User: What are the starting sequences, and how does the binder sit on its target?

Advisor: The target is a MarR family transcriptional regulator from Thermovirga: MKDNNIGMLLSIIHRNLSAFMDCSIPAEGIGHGQKRLLIEIALNPGRTQEELSELLLKDKTTIARAIKGLEEHGYVRKERNSKDKREFLLYPTEKGLTVLPFALKARSKALMELTKGFTDEEYCLLENFLCRVAENAVNLRKSSAPHL

The starting design is a 94-residue minibinder: SEDDITSLIYELIRIVSRILFEEQRYARRKHHSKRARKAFKKILKKLLKELKKLEKKLEKLEKKHHGHDGDDTVERMIKVVRIFIEEVEEVLEQ

Here is the predicted structure of the unmutated complex.
């Protein structure tokens, strides 16, 4: 890639990683967006629909539809929140948890290929720079978005 | 019974995570000395034994379920375990 700015490079990385992850993670009957939601629920069980909507930057209707699909295919389940019975907490089913080994393998493969040829020093610098960029991106969105 | 299955799933996830971590760490080394290669393979052999033990636990659990309808989680886990067994064995042969 020549003469690309950082924004274009980030877009290229994201699009290609997303396509690779979608092809590499087997989950019957669900699409890419639902796979990402399933992985988030499986890694961090017990979140509400609102928390997931904020985390993934998707509106509540989109998240609700995705959760319904995951439930229908047996990947997630709802539990009523004992502390607030008006909301549900999302948990992976046992079937849903079986997706994690494939997701972890795909992420590991992607990381090794993306950083192939890097020295340990270069890898550490890259990780540090990307972490700082990611933090700045979150702050940029929050400072410019309507709040409450 | 559900807790037993869930515990085995998390055991699988832990073992897989450990395998992937060690493979990544080894792959990032600039030089692979004979000592480093031997140490890496020793770790993988230990993790392979854990996978095979887990496979046996899952096979026993599969027999006890007597064909529960609509939930093939144990069979799915066995398939996953065997995939990782084969992959680790391939790495160890090199």
């Amino acid at each position: 890639m020549k003469d690309n700015n950082i924004g274009m490079l980030l877009s290229i990385i994201h699009r290609n990683l997303s396509a690779f992850m979608d092809c590499s993670i087997p989950a019957e009957g669900i699409g890419h967006g639902q796979k990402r939601l399933l992985i988030e629920i499986a890694l961090n069980p017990g979140r509400t629909q609102e928390e997931l909507s904020e985390l993934l930057l998707k509106d509540k209707t989109t998240i609700a539809r995705a959760i319904k699909g995951l439930e229908e295919h047996g990947y997630v389940r709802k539990e009523r929140n004992s502390k607030d019975k008006r909301e549900f907490l999302l948990y992976p089913t046992e079937k849903g948890l079986t997706v994690l080994p494939f997701a972890l393998k795909a992420r590991s493969k992607a990381l090794m290929e993306l950083t192939k040829g890097f020295t340990d020093e270069e890898y550490c610098l890259l990780e540090n720079f990307l972490c700082r960029v990611a933090e700045n991106a979150v702050n940029l969105r929050k400072s410019s978005a309507p709040h409450l | 019974s559900e807790d037993d299955i869930t515990s085995l799933i998390y055991e699988l996830i832990r073992i897989v995570s450990r395998i992937l971590f060690e493979e990544q760490r080894y792959a990032r080394r600039k030089h692979h000395s004979k000592r480093a290669r031997k140490a890496f393979k020793k770790i993988l052999k230990k993790l392979l034994k854990e996978l095979k033990k887990l496979e046996k636990k899952l096979e026993k659990l599969e027999k006890k379920h007597h064909g529960h309808d609509g939930d093939d989680t144990v069979e799915r886990m066995i398939k996953v375990v065997r995939i990782f067994i084969e992959e680790v064995e391939e790495v160890l042969e090199q």

All structures and outcomes here are computed predictions, and none is an experimental measurement.

The binder's first helix lies along the target helix that includes Glu94 through Met112. Binder Ile5, Ile9, Tyr10, Leu12, Ile13 and Val16 cover target Glu94, Leu97, Leu100 and Pro101, and binder Thr6 hydrogen-bonds to Glu94. Farther along, binder Leu20, Gln24 and Arg28 reach from target Leu104 to Tyr123. The binder's third helix runs alongside, with Val80 and Ile83 against target Phe102, and Phe84 and Glu87 at target Lys105.

User: Is the Ile5Asn/Thr6Tyr/Leu20Gln/Arg76Asn variant predicted to bind worse than the starting design?

Advisor: Yes, far worse, and it has no reliable pose. In the starting design, binder Ile5 and Thr6 meet target Glu94, Leu20 rests on target Leu104, Lys105 and Ser108, and Arg76 sits near the like-charged target Lys95. Losing the threonine's hydrogen bond and making two greasy residues polar could outweigh any relief from repulsion.

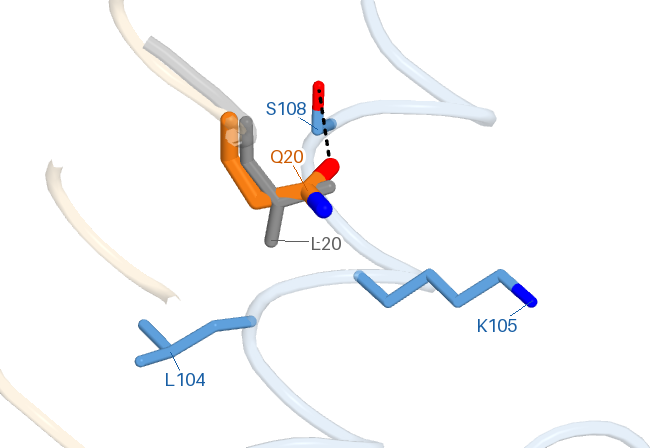
Binder Leu20Gln beside target Leu104, Lys105 and Ser108, with the old side chain gray, the new one orange and target residues blue. Throughout, dashed lines are the polar contacts of just the one model drawn; only those that persist from model to model count as bonds in the text.

User: Should Ile13Val/Arg28Gln/Phe84Met be avoided?

Advisor: Yes, predicted binding drops sharply. Binder Val13 still touches target Leu100 and Pro101, Met84 still meets target Lys105, and Gln28 adds a hydrogen bond to target Tyr123. However, binder Gln24 loses its hold on target Ser108 and Met112. The smaller side chains may fill the interface less well.

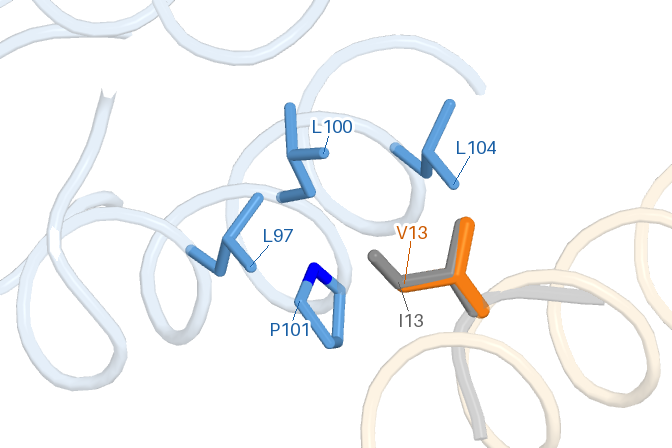
Binder Ile13Val with target Leu97, Leu100, Pro101 and Leu104.

User: Is modelled binding preserved, improved or reduced following Glu2Asn/Leu12Tyr/Gln24Glu?

Advisor: Greatly reduced, with no dependable placement of the binder. Its Glu2 has no steady contact to lose, whereas Leu12 lies on target Pro101 and Gln24 hydrogen-bonds to target Ser108. A tyrosine might be hard to accommodate in these surroundings, but the edits cannot be separated.

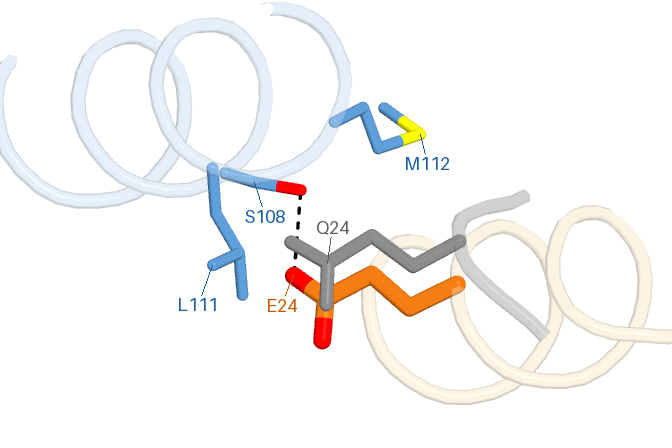
Binder Gln24Glu with target Ser108, Leu111 and Met112.

User: Is predicted binding preserved in the Ser17Ala/Leu20Ala/Arg29Leu/Asp72Glu variant?

Advisor: Preserved and improved, so this becomes the running best. Binder Ala20 gives up the leucine's packing and makes a backbone hydrogen bond to target Ser108, while Gln24 loses its own bond there. Binder Ala17 only grazes target Leu104, as the serine does, and positions 29 and 72 make no steady contact.

Elsewhere, binder Glu23 gains a salt bridge to target Lys105 and Ala27 settles on target Met112. Binder Arg28 now pairs with target Asp120 and bonds to the backbone of Thr119. Small, helix-favoring alanines may let the helix seat more closely, though no single edit can take the credit.

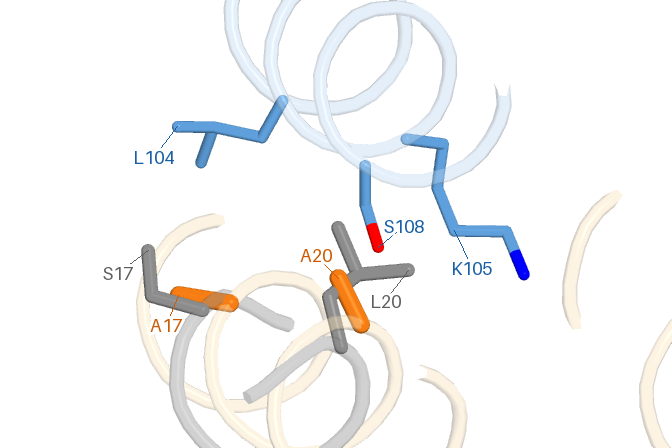
Binder Leu20Ala and Ser17Ala with target Leu104, Lys105 and Ser108.

User: Tell me plainly whether Ile9Phe/Val16Tyr/Phe84Tyr helps or harms predicted binding.

Advisor: It harms it badly, leaving the pose uncertain. In the running best, binder Ile9 lies against target Glu94 and Leu97, while Val16 and Phe84 both meet target Pro101 and Lys105. Each replacement is larger, so crowding is a plausible cause.

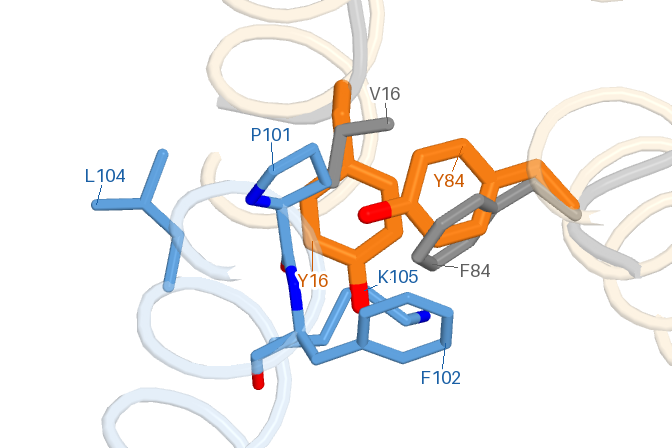
Binder Phe84Tyr and Val16Tyr, laid onto the earlier pose, with target Pro101, Phe102, Leu104 and Lys105.

User: Is computed binding diminished in the Leu12Arg/Ile13Lys/Glu23Asp/Glu87Phe variant?

Advisor: Yes, severely, and no convincing pose emerges. Binder Leu12 and Ile13 cover the nonpolar patch at target Leu100 and Pro101, where burying positive charges is probably costly. Shortening binder Glu23 and removing the charge of Glu87 may also leave target Lys105 without a partner.

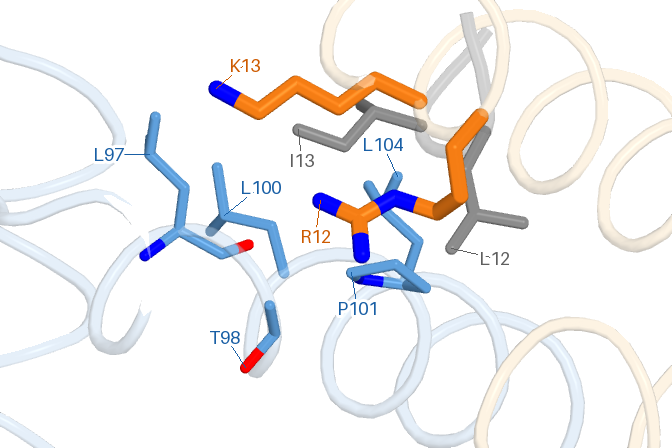
Binder Ile13Lys and Leu12Arg, laid onto the earlier pose, with target Leu97, Thr98, Leu100, Pro101 and Leu104.

User: Is Ile13Phe/Arg28Asn/Arg76Glu expected to bind worse than the running best?

Advisor: Yes, much worse, without a trustworthy pose. Phenylalanine may not fit where binder Ile13 meets target Leu100 and Pro101, and asparagine cannot reproduce Arg28's salt bridge to target Asp120. Binder Glu76 might be expected to attract target Lys95, but any such benefit fails to rescue the combination.

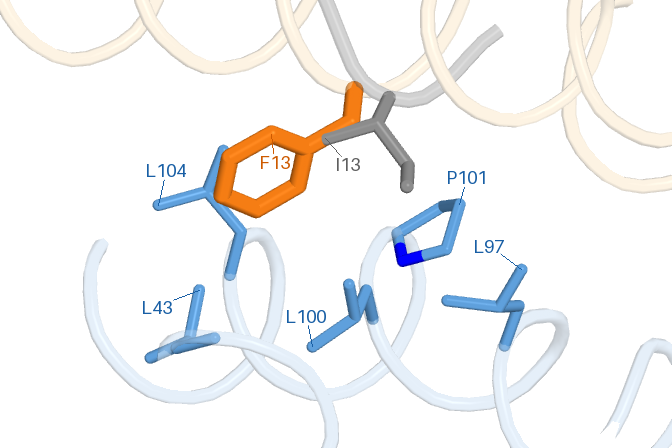
Binder Ile13Phe with target Leu43, Leu97, Leu100, Pro101 and Leu104.

User: Should Ile5Phe/Ala17Ile/Arg76Lys be avoided?

Advisor: Yes, modelled binding falls steeply. Binder Phe5 still meets target Glu94 and Ile17 now rests on target Leu104, but Lys76 loses the arginine's contact with target Lys95 and Thr98. The backbone hydrogen bonds involving binder Ala20 and Arg28 also go, although Gln24 regains its bond to target Ser108. Extra bulk at position 17 may shift the helix.

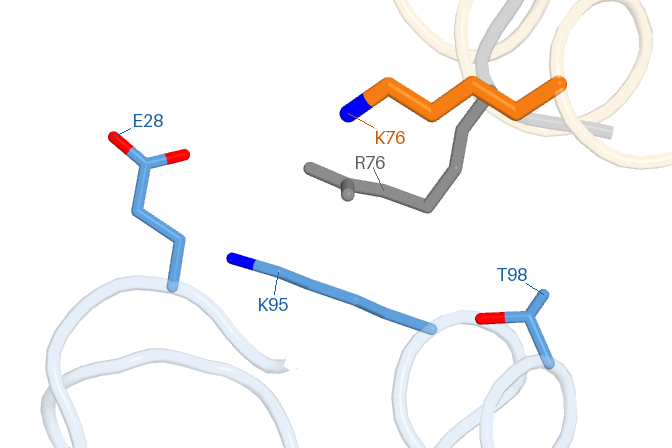
Binder Arg76Lys with target Glu28, Lys95 and Thr98.

User: Does Val16Glu/Arg28Lys/Thr73Ser preserve, improve or reduce predicted binding?

Advisor: It reduces it greatly, and the binder finds no clear placement. Binder position 16 brings a charge to a spot beside target Pro101, and position 73 loses a methyl group near target Glu94. Lysine at 28 keeps the positive charge but lacks arginine's forked tip, which may be what engages target Asp120 and the Thr119 backbone together.

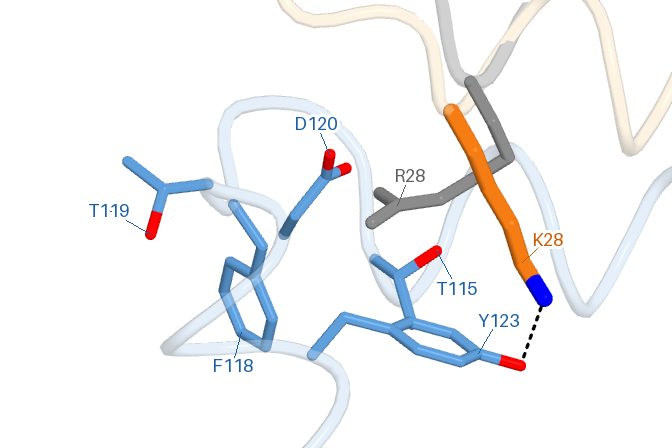
Binder Arg28Lys with target Thr115, Phe118, Thr119, Asp120 and Tyr123.

User: Is modelled binding preserved with Glu2Gln/Tyr10Glu/Arg28Asn/Glu87Lys?

Advisor: No, it is far weaker, and the binder adopts a different pose. Its residue 10 leaves target Leu97 to form a salt bridge with Lys105, while residue 87 moves from target Lys105 to Glu94 and Leu97. Binder Gln2 brushes target Ser108 and Met112, and Asn28 has no steady partner. The rearranged charges may encourage this other orientation.

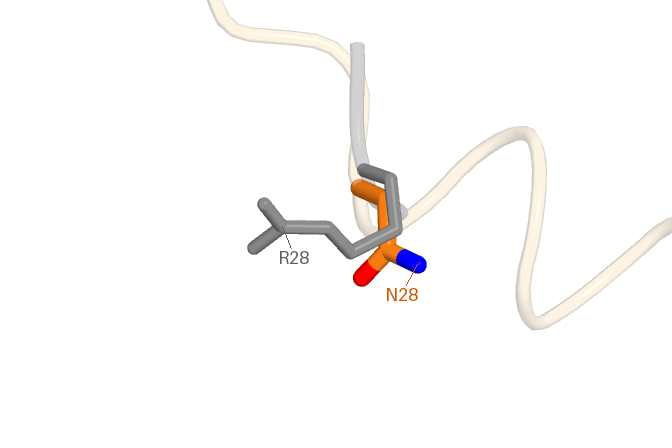
Binder Arg28Asn, with the old binder laid onto the new pose and no target residue close enough to be drawn.

User: Plainly, is Ala17Met/Arg76Pro/Val80Thr predicted to help or harm binding?

Advisor: To harm it, by a wide margin. Binder Met17 reaches target Leu104 and Thr80 stays on target Phe102, but Pro76 loses target Lys95 and Thr98, and proline may distort the third helix. As in the Ile17 variant, binder Ala20 and Arg28 lose their bonds to target Ser108 and Thr119, again hinting that position 17 has little spare room.

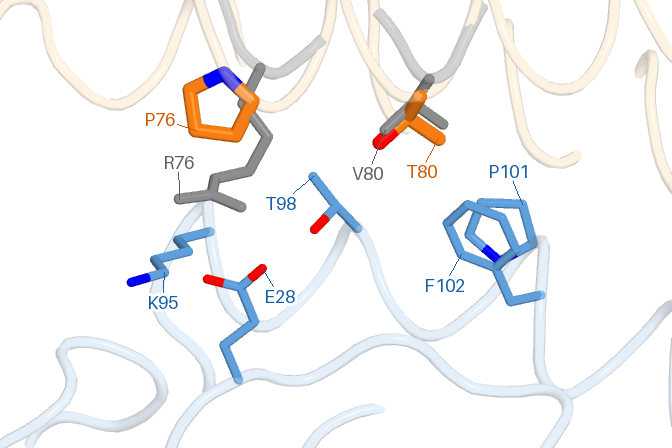
Binder Arg76Pro and Val80Thr with target Glu28, Lys95, Thr98, Pro101 and Phe102.

User: Is predicted binding diminished by Ile13Leu/Ile83Leu/Phe84Tyr?

Advisor: Yes, greatly. Binder Leu13 extends to target Leu104, and Tyr84 hydrogen-bonds to the backbone of target Pro101 and Lys105. Yet binder Leu83 only skims target Phe102, Val16 loses target Pro101 and Lys105, and Ile9 loses target Glu94. The new hydrogen bonds apparently do not make up for the disturbed packing.

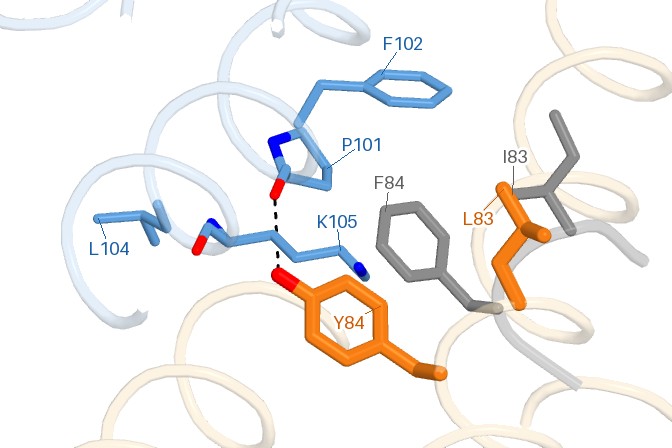
Binder Phe84Tyr and Ile83Leu with target Pro101, Phe102, Leu104 and Lys105.

User: Is the Ile5Leu/Gln24Glu/Val80Gly variant computed to bind worse than the running best?

Advisor: No, it is about equivalent, and the running best stays. Binder Leu5 keeps target Glu94, Glu24 hydrogen-bonds to target Ser108, and Gly80 nearly lets go of target Phe102. Gains at binder Thr6 and Ile9 seem to offset losses at Ala20, Arg28 and Arg76. Gln24Glu is tolerated here, so it is unlikely to explain the earlier Glu2Asn/Leu12Tyr/Gln24Glu result by itself.

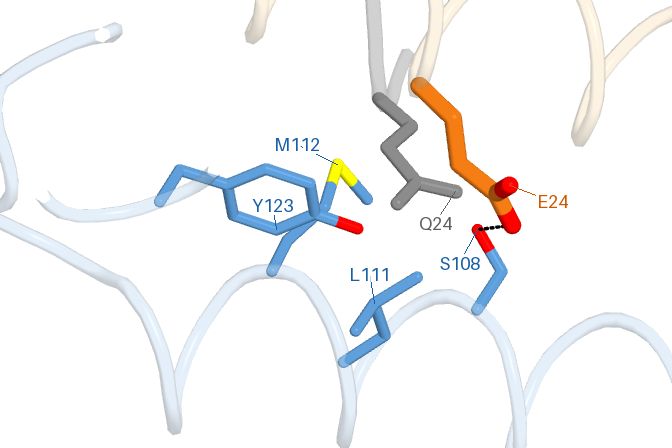
Binder Gln24Glu with target Ser108, Leu111, Met112 and Tyr123.

User: Should Ile9Met/Val16Tyr/Ala17Glu/Ala27Gly be avoided?

Advisor: Yes, expected binding drops a long way, and the pose is unresolved. The edits alter binder Ile9's fit against target Glu94 and Leu97, enlarge Val16 beside target Pro101, put a charge near target Leu104 and remove Ala27's methyl group from target Met112. Any of these could contribute.

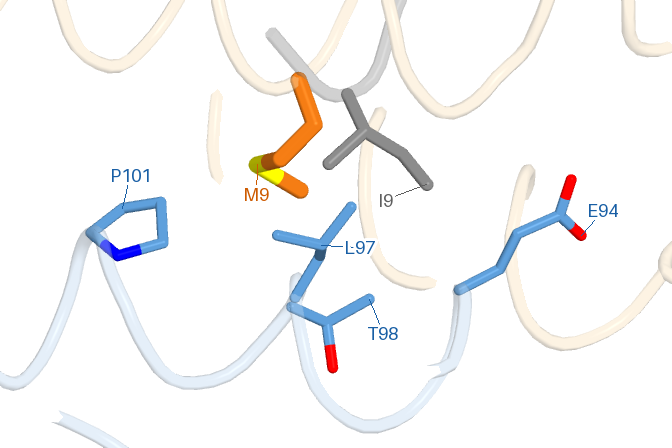
Binder Ile9Met with target Glu94, Leu97, Thr98 and Pro101.

User: Is predicted binding preserved, improved or reduced following Ile5Leu/Leu12Trp/Val80Gly?

Advisor: Improved, making this the new running best. Where binder Leu12 touches only target Pro101, Trp12 spreads across Thr98, Pro101 and Phe102. Binder Leu5 stays on target Glu94, Thr6 adds contact there, and Ile9 gains target Thr98, though Val16, Ala20 and Arg76 give up some contact.

Ile5Leu and Val80Gly also appear in the neutral variant with Gln24Glu, which points toward the tryptophan without isolating it. Binder Gly80, scarcely touching target Phe102, may leave room for the large ring. That could explain why tyrosine at 12 fares poorly with Val80 still present.

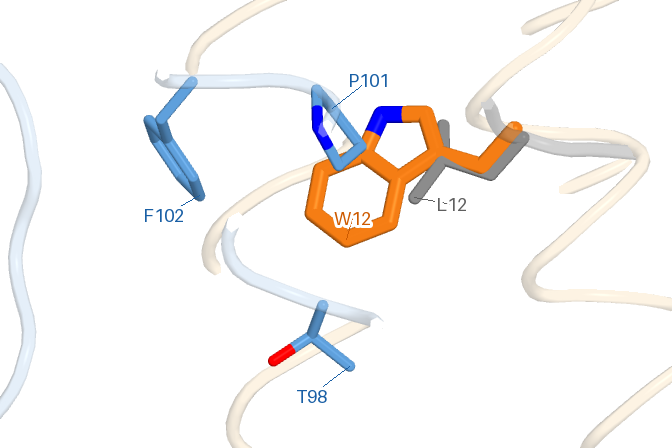
Binder Leu12Trp with target Thr98, Pro101 and Phe102.

User: Is computed binding preserved in the Thr6Leu/Tyr10Leu/Gln24Glu variant?

Advisor: Yes, essentially preserved, and the running best is unchanged. Binder Leu6 loses the threonine's hydrogen bonds to target Glu94, Leu10 leaves target Leu97, and Glu24 keeps target Ser108 but not Met112. Binder Met77 picks up target Thr98 as Thr73 leaves Glu94. The contacts don't fully explain the tie, but those of Thr6 and Tyr10 appear dispensable here.

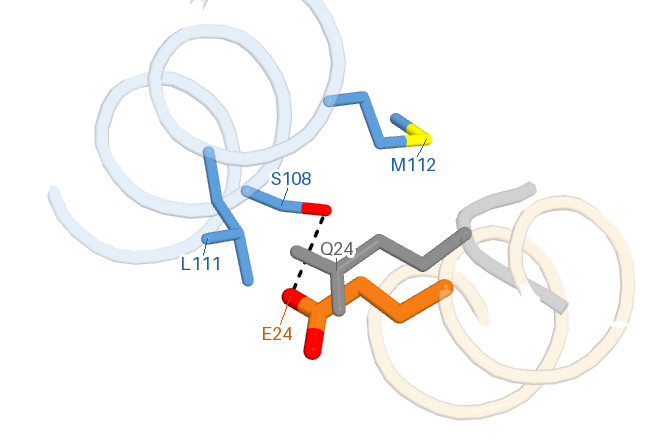
Binder Gln24Glu with target Ser108, Leu111 and Met112.

User: Tell me plainly whether Ile19Leu/Ala20His/Arg28Gln helps or harms modelled binding.

Advisor: It harms it, so the running best stands. Binder His20 gains packing against target Lys105 and Ser108, while Leu19 loses a faint contact with Lys105. Binder Gln28 hydrogen-bonds to target Tyr123 but gives up the Asp120 salt bridge and the bonds to the Phe118 and Thr119 backbone. That loss is a likely contributor, and the histidine may also nudge binder Glu23 and Gln24, which both lose packing.

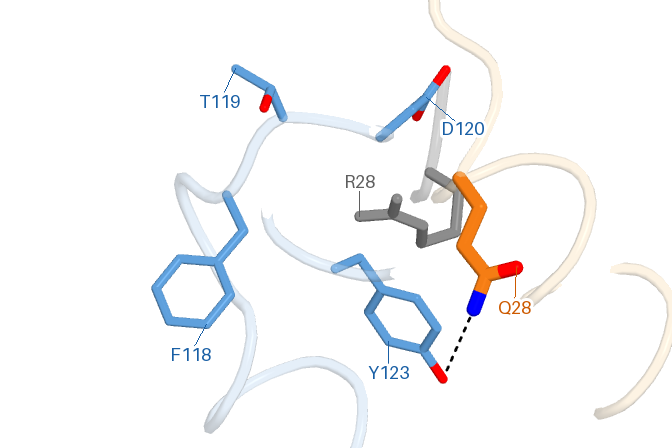
Binder Arg28Gln with target Phe118, Thr119, Asp120 and Tyr123.

User: Which design comes out best overall?

Advisor: The one carrying Ser17Ala/Leu20Ala/Arg29Leu/Asp72Glu and Ile5Leu/Leu12Trp/Val80Gly: SEDDLTSLIYEWIRIVARIAFEEQRYARLKHHSKRARKAFKKILKKLLKELKKLEKKLEKLEKKHHGHDGDETVERMIKGVRIFIEEVEEVLEQ

It is predicted to bind far better than the starting design, and its interface is modelled with confidence.

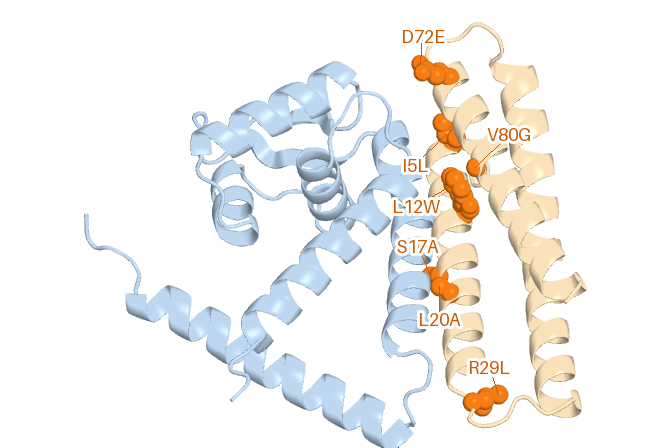
The whole final complex, with the target pale blue, the binder pale orange and side chains that differ from the start as orange spheres.

User: What does this target want from a binder?

Advisor: The predictions favor close nonpolar packing over target Leu97 through Phe102, supplied by binder Ile9, Trp12, Ile13, Val16 and Phe84, with glycine at 80 accompanying the tryptophan. They favor alanine at binder positions 17 and 20. Beyond those, binder Glu23 pairs with target Lys105, Ala27 meets target Met112, and Arg28 engages target Asp120, Tyr123 and the nearby backbone. Binder positions 5, 6, 10 and 24 allow some variation, with either glutamine or glutamate at 24 able to bond to target Ser108.

The predictions disfavor charges at binder positions 12, 13 and 16, aromatic rings at 9, 13 and 16, bulk at 17, and replacing Arg28, Arg76 or Phe84. Because every trial combines edits, these are patterns across variants, and no single residue's effect is established.